Designing a nanobody against a Streptomyces acyl carrier protein

The target is an acyl carrier protein from Streptomyces, possibly a single domain of it: MKSEQSVHQALVALLDRTVEDLAPADIEWDSDLKDDLDIDSLARLEVIAAIEEHWSIKVPEEDAEELHTVRQTVDYIIEATNTPA

The starting nanobody, numbered sequentially along its chain: EVQLVESGGGLVQPGGSLRLSCAASGVTLSTVQVGWFRQAPGKGREFVATHFKLGSLSRTNYADSVKGRFTISRDNAGNSVYLQMNSLRAEDTAVYYCLFRAYDRSRGYESSEYWGQGTQVTVSS

Structure prediction before any mutation:
């Protein structure tokens, strides 16, 4: 729970500073990155690169294509950074 | 409607093996996590094993008490999950429940969690 909240908070801040004209208040758990937050192909590449840098992870293109919502993105980051096995 | 059915439980001697199965029906969901939990009488539900998969990312976790003895797996289609239980001990006696967590593509990838009805595993001489 704590790591979910901290990842969510960091992701919202990252989206706010990476995507022009996107306010944190408009970013909800089930917001679709493309359809609700208007993150186009170029912005998506910038968001993925920022995620990779912030959490020191790799996000292959095939994985990036599965990240439709904020919630999916948070879940992915948690598991990609978590090393319990 | 999604339903999970566990099978493969039964009575086995210490040191024996069992293979549990869990099959999902109502298969409109993209399952991202599967798992096994267990509950001994009068105790809380205890984590046993999980497997997370999204895209190419794959992560498997086991409770310390079962590491090296139990193996979680899933079929290629992802609608069934298995628990291979080797070197069984009396303390493994419990009702075993499977867990599926999925994003529902038809509902904007809404997250849902599903539990099975349980299958009894009894390890006794």
């Amino acid at each position: 729970m704590k790591s979910e909240q901290s990842v969510h908070q960091a992701l919202v801040a990252l989206l706010d500073r990476t995507v022009e004209d996107l306010a944190p208040a408009d970013i909800e758990w089930d917001s679709d990155l493309k359809d609700d937050l208007d993150i186009d192909s170029l912005a998506r590449l910038e968001v993925i690169a920022a995620i990779e840098e912030h959490w020191s992870i790799k996000v292959p293109e095939e994985d990036a294509e599965e990240l439709h919502t904020v919630r999916q993105t948070v879940d992915y980051i948690i598991e990609a950074t978590n090393t319990p096995a | 409607e999604v339903q999970l059915v566990e099978s493969g439980g039964g009575l086995v001697q210490p040191g024996g093996s069992l293979r549990l199965s869990c099959a999902a029906s109502g298969v409109t969901l993209s399952t991202v996590q599967v798992g096994w939990f267990r509950q001994a009488p009068g105790k809380g539900r205890e984590f046993v094993a999980t497997h997370f998969k999204l895209g190419s990312l794959s992560r498997t976790n086991y409770a310390d008490s079962v590491k090296g003895r139990f193996t979680i797996s899933r079929d290629n289609a992802g609608n069934s999950v298995y628990l291979q239980m080797n070197s069984l001990r009396a303390e493994d006696t419990a009702v075993y429940y499977c867990l599926f967590r999925a994003y529902d593509r038809s509902r904007g990838y809404e997250s849902s969690e599903y539990w099975g009805q349980g299958t009894q595993v009894t390890v006794s001489s």

All structures and binding effects here are computed predictions, not laboratory measurements.

Problem: Is the binder change Y103→S, in CDR3, predicted to give stronger, weaker or unchanged binding?

Solution: Much weaker, with no reliable pose predicted. Y103 lies against target Q72 and hydrogen bonds to target D75. Serine keeps a hydroxyl but probably lacks the reach for either job.

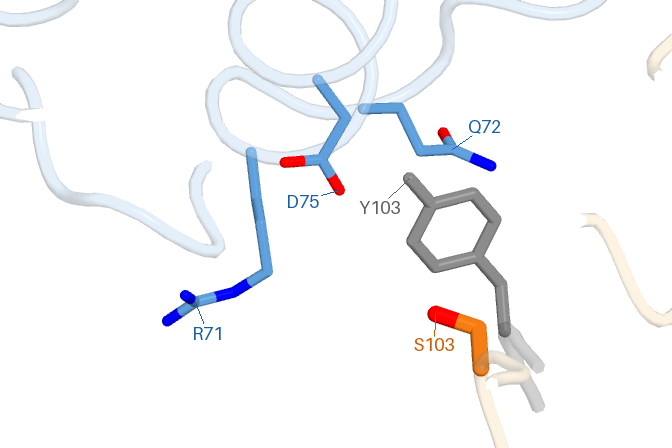
Y103→S near target R71, Q72 and D75, with the old side chain gray, the new one orange and target residues blue. In every panel, a dashed line is a polar contact in that particular model; the text counts only contacts that most of the models share.

Problem: Is S56→T, in CDR2, harmful or helpful?

Solution: Helpful, the prediction says, and this variant becomes the current lead. Threonine keeps serine's contact with target E62 and its backbone and side-chain hydrogen bonds to target D63. It also packs against D63, so the extra methyl plausibly improves the fit without sacrificing the hydroxyl.

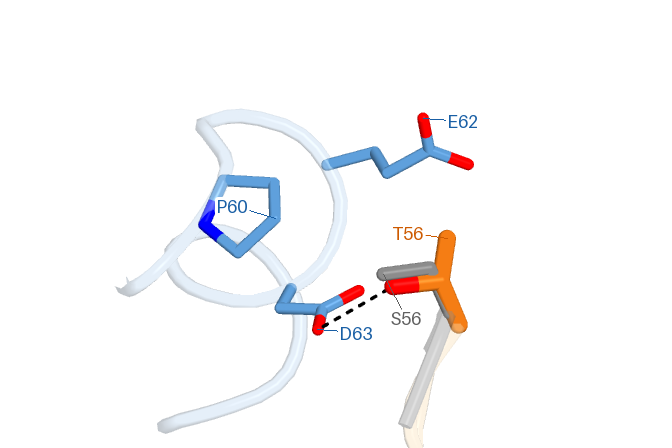
S56→T beside target P60, E62 and D63.

Problem: Assume Q33→H is introduced in CDR1. Is binding predicted to drop?

Solution: Yes, it is predicted to drop. Glutamine only grazes target E79, while histidine rests on target D75. Binder L54 and R59 gain contacts, but binder Y109 loses its packing on target Q72. The contacts do not clearly explain the decline.

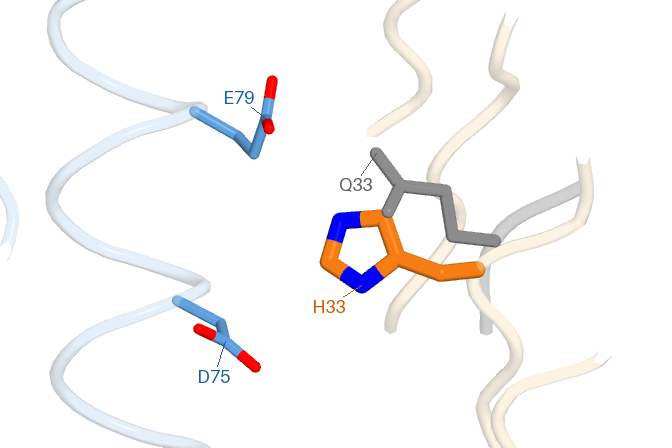
Q33→H with target D75 and E79.

Problem: What is the call on Y103→R: keep, cut or indifferent?

Solution: Cut; predicted binding worsens. Arginine trades the tyrosine's contacts with target Q72 and D75 for a salt bridge to E66 and a hydrogen bond to H68. Meanwhile binder R101 loses its salt bridge to D75, and binder Y109 its hydrogen bond to H68. The new charge pair seems not to repay this disruption of CDR3.

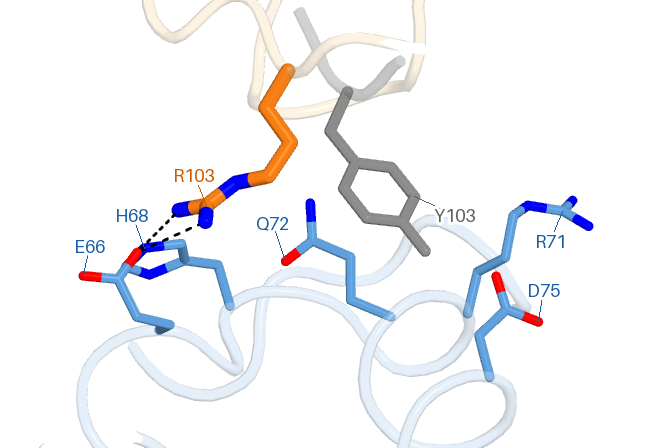
Y103→R among target E66, H68, Q72 and D75.

Problem: Would ordering F52→Y + R101→K + E110→K give a better binder than the current lead?

Solution: Yes, a better one is predicted, and it takes the lead. In CDR2, Y52 stays against target E79 but loses phenylalanine's contact with D75. In CDR3, K101 preserves the salt bridge to D75, and K110 reaches target loop residue D30, where glutamate had no steady contact. Binder L54 also picks up target L67. Replacing a negative charge with a positive one may suit this acidic surface, but no single change can be credited.

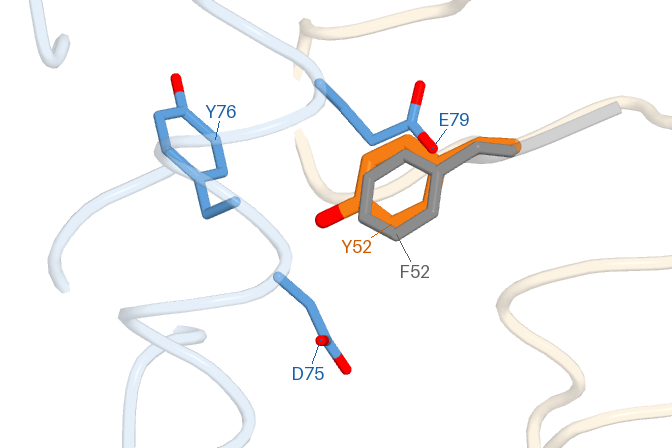
F52→Y with target D75, Y76 and E79.

Problem: How does Y52→K alter the interaction between binder and target?

Solution: The predicted interaction is greatly diminished. Lysine only brushes target E79, where the ring packed. Binder L54 shifts from target E66 and L67 toward D75 and E79, and binder R59 exchanges its hydrogen bond to the E79 backbone for a salt bridge. The ring may help seat CDR2 in a way that charge cannot.

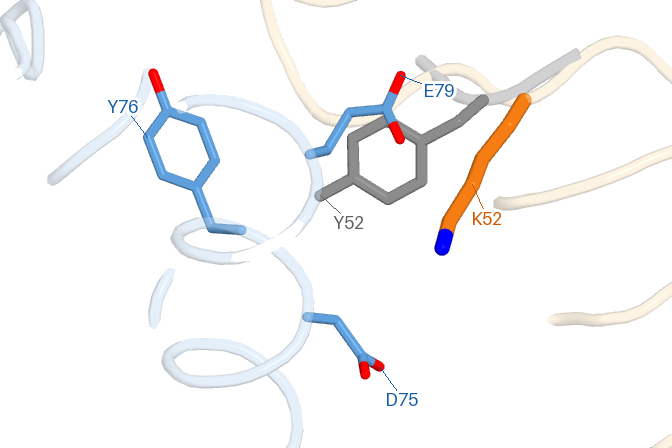
Y52→K near target D75, Y76 and E79.

Problem: Does Y52→R + L54→R + Y109→F belong under stronger binder, weaker binder or no change?

Solution: A far weaker binder is predicted, without a trustworthy pose. The variant replaces the ring on target E79, puts a charge where CDR2's L54 packs against target E66, L67 and Y76, and removes the hydroxyl from the CDR3 tyrosine on target H68. Lost CDR2 packing is a plausible cause, though the effects cannot be separated.

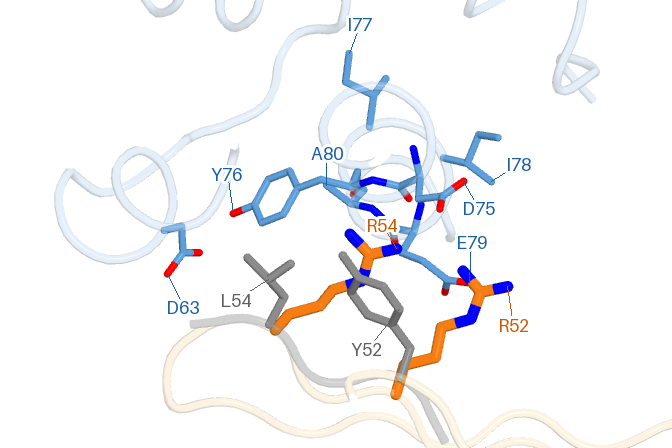
L54→R and Y52→R near target D63, D75, Y76 and E79.

Problem: Is Y103→R harmful or helpful now that the lead carries Y52, K101 and K110?

Solution: Very harmful, by prediction, and this time no dependable pose emerges. The tyrosine's contacts with target Q72 and D75 are again given up, which suggests that a flexible cation is a poor substitute in either background.

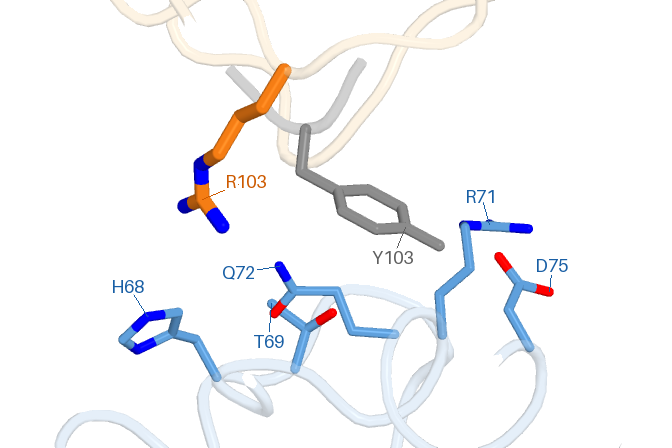
Y103→R near target H68, R71, Q72 and D75.

Problem: Suppose Y103→P is made instead. Is binding expected to drop?

Solution: Yes, a drop is expected. Proline scarcely reaches target Q72 and has no hydroxyl to offer D75. As with serine and arginine, losing the aromatic side chain seems costly.

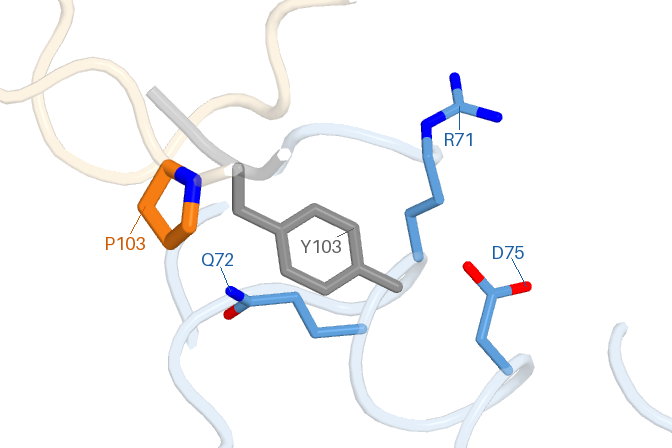
Y103→P with target R71, Q72 and D75.

Problem: Should Y109→R be kept, cut or treated with indifference?

Solution: Cut; modelled binding worsens. Arginine leaves target H68 and forms salt bridges with target D32 and D35. Such pairs may earn little when exposed to water, perhaps less than a ring lying against histidine.

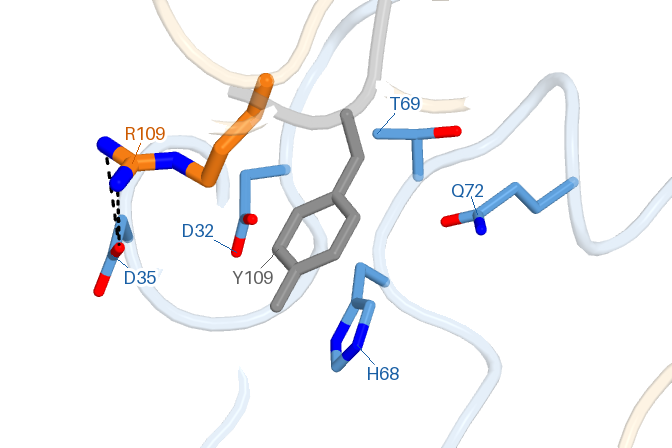
Y109→R among target D32, D35 and H68.

Problem: Would L57→N + R59→K + K110→N improve on the current lead?

Solution: No, a much worse binder is predicted, and its placement is uncertain. In the lead, CDR2's L57 packs against target Y76, E79 and A80, R59 hydrogen bonds to the E79 backbone, and K110 touches target D30. All are altered together, so this variant cannot assign the blame.

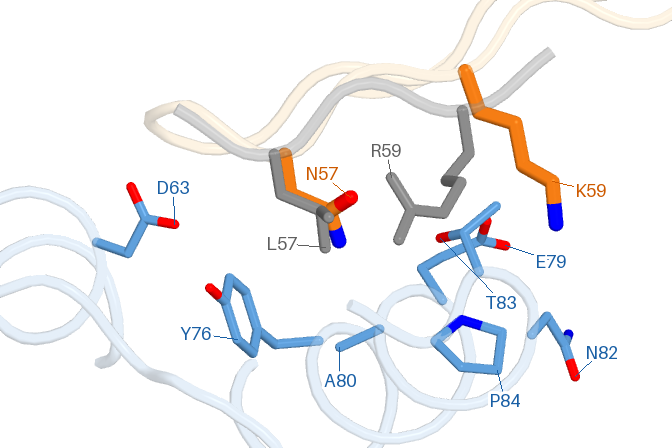
R59→K and L57→N near target Y76, E79, A80 and N82.

Problem: What does L57→N alone do to the interaction?

Solution: It sharply diminishes the predicted interaction, again leaving no credible pose. Target Y76 and A80 offer a nonpolar patch on a helix, which likely suits leucine better than a polar amide. This change could by itself account for the previous result.

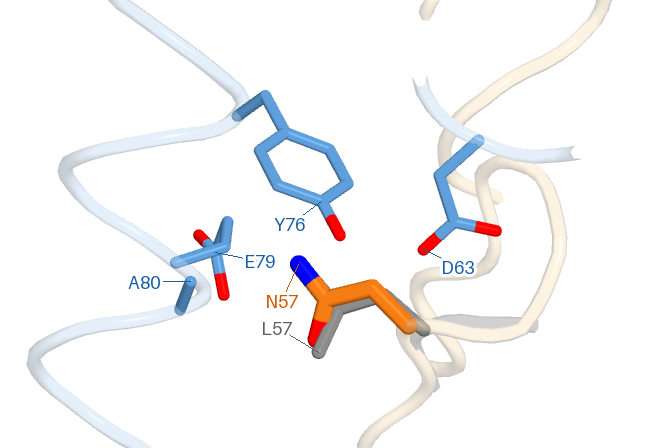
L57→N beside target Y76, E79 and A80.

Problem: Stronger, weaker or no change: where does Y109→K fall?

Solution: Weaker, as modelled. Lysine gives up the packing on target H68 and finds no steady partner. Both positive replacements abandon that histidine, which points to the ring contact as the useful feature.

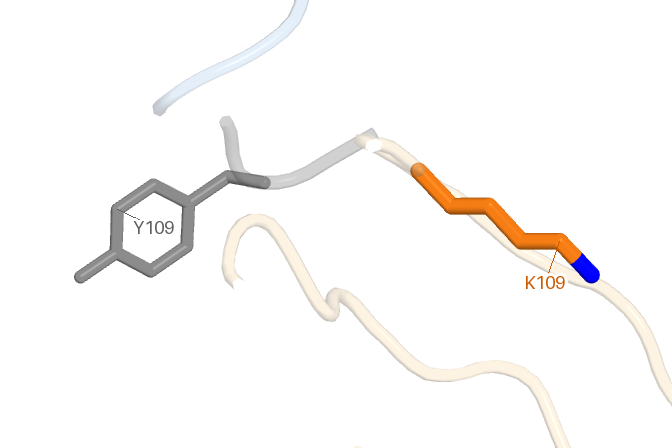
Close-up of the binder change Y109→K.

Problem: Does Y52→N + G55→P + R59→I help or harm?

Solution: It is predicted to harm greatly, and no convincing pose is found. The ring and the arginine that meet target E79 both go. Proline also restricts the CDR2 backbone where glycine skims target E62, D63 and E66. Any of these could contribute.

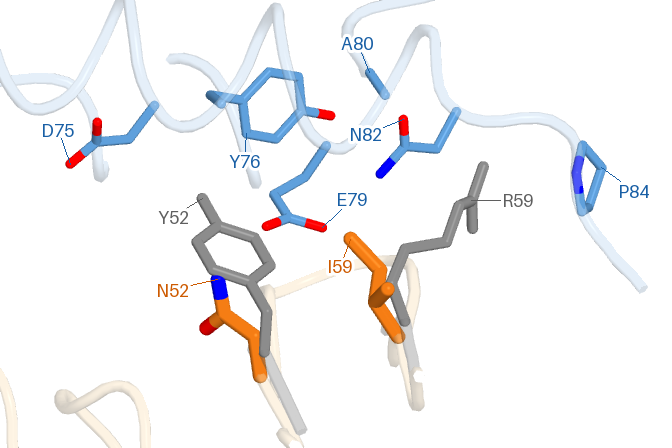
R59→I and Y52→N near target D75, Y76, E79 and N82.

Problem: If L57→Q is introduced, is binding predicted to fall?

Solution: Yes, steeply, and the binder cannot be placed reliably. Glutamine is longer than asparagine yet fares similarly, suggesting that the patch at target Y76 and A80 needs a hydrophobic partner, whatever the reach.

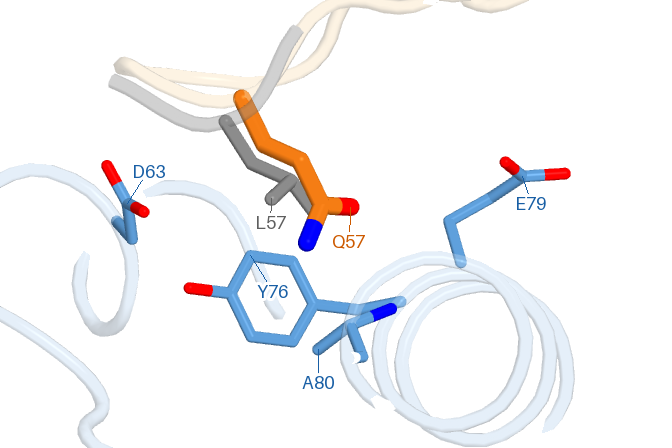
L57→Q beside target Y76, E79 and A80.

Problem: Keep, cut or indifferent on S111→E, in CDR3?

Solution: Keep; predicted binding improves, making this the current lead. Serine only grazes target D30 and R71, whereas glutamate hydrogen bonds to target Q72. However, it sits near the like charge of target D75, binder K101 loses its salt bridge there, and binder Y103 loses its contacts with Q72 and D75. The new bond may help, but the contacts do not fully explain the gain.

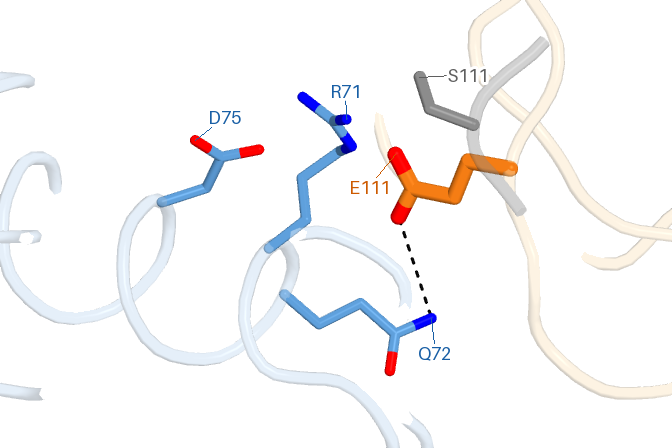
S111→E with target R71, Q72 and D75.

Problem: Would ordering L54→Y + G55→K + R59→N give a better binder?

Solution: No, a far worse one is predicted. Y54 adds hydrogen bonds to the backbone of target E66 and L67, and K55 packs on target E62, D63 and E66. But N59, though bonded to target E79, loses arginine's bonds to the E79 and N82 backbone and its packing on P84. Binder E111 also lets go of target Q72. The losses may outweigh the gains, with no single change isolated as the cause.

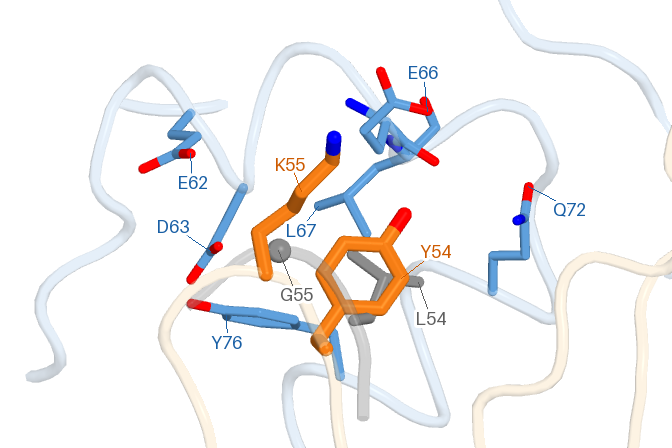
L54→Y and G55→K among target E62, D63, E66, L67 and Y76.

Problem: How does Y52→F + G55→E + K110→R affect the interaction?

Solution: The predicted interaction is severely diminished, with no reliable pose. F52 keeps a ring where tyrosine meets target D75 and E79, and R110 keeps a positive charge where lysine meets target D30. Glutamate at 55 would face target D63 and E66, so repulsion is a reasonable but untested suspect.

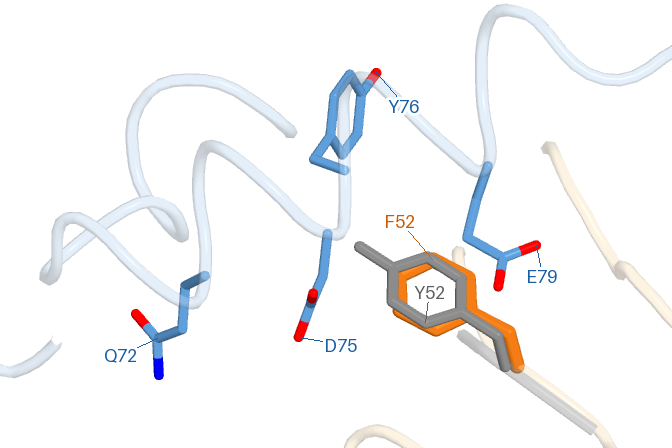
Y52→F near target D75, Y76 and E79.

The best design overall carries F52→Y + S56→T + R101→K + E110→K + S111→E. It has a confidently modelled interface and is predicted to bind far better than the start: EVQLVESGGGLVQPGGSLRLSCAASGVTLSTVQVGWFRQAPGKGREFVATHYKLGTLSRTNYADSVKGRFTISRDNAGNSVYLQMNSLRAEDTAVYYCLFKAYDRSRGYKESEYWGQGTQVTVSS

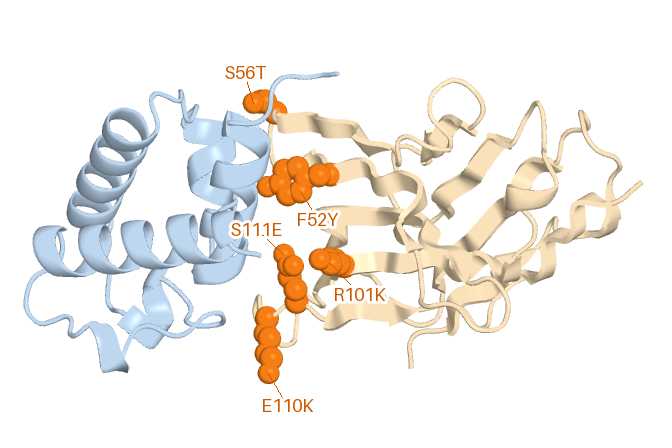
The final complex, with the target pale blue, the binder pale orange and side chains that differ from the start as orange spheres.

The predictions favor a binder that packs closely against this acidic target, chiefly through CDR2. That means a hydrophobic L57 on target Y76 and A80, an aromatic ring at 52 on D75 and E79, and T56 hydrogen bonding to D63. L54 against target E66, L67 and Y76, R59 reaching the E79 and N82 backbone, and G55 also look worth retaining, though they are only replaced in combinations.

In CDR3, the predictions favor Y109 on target H68 and E111 bonded to Q72, alongside K110 at D30 and R105 paired with E66. Y103 outperforms every replacement tried, although it no longer holds the target once E111 arrives. They disfavor polar amides at 57, histidine at 33, and exchanging the rings at 52, 103 or 109 for positive charges, even when new salt bridges form.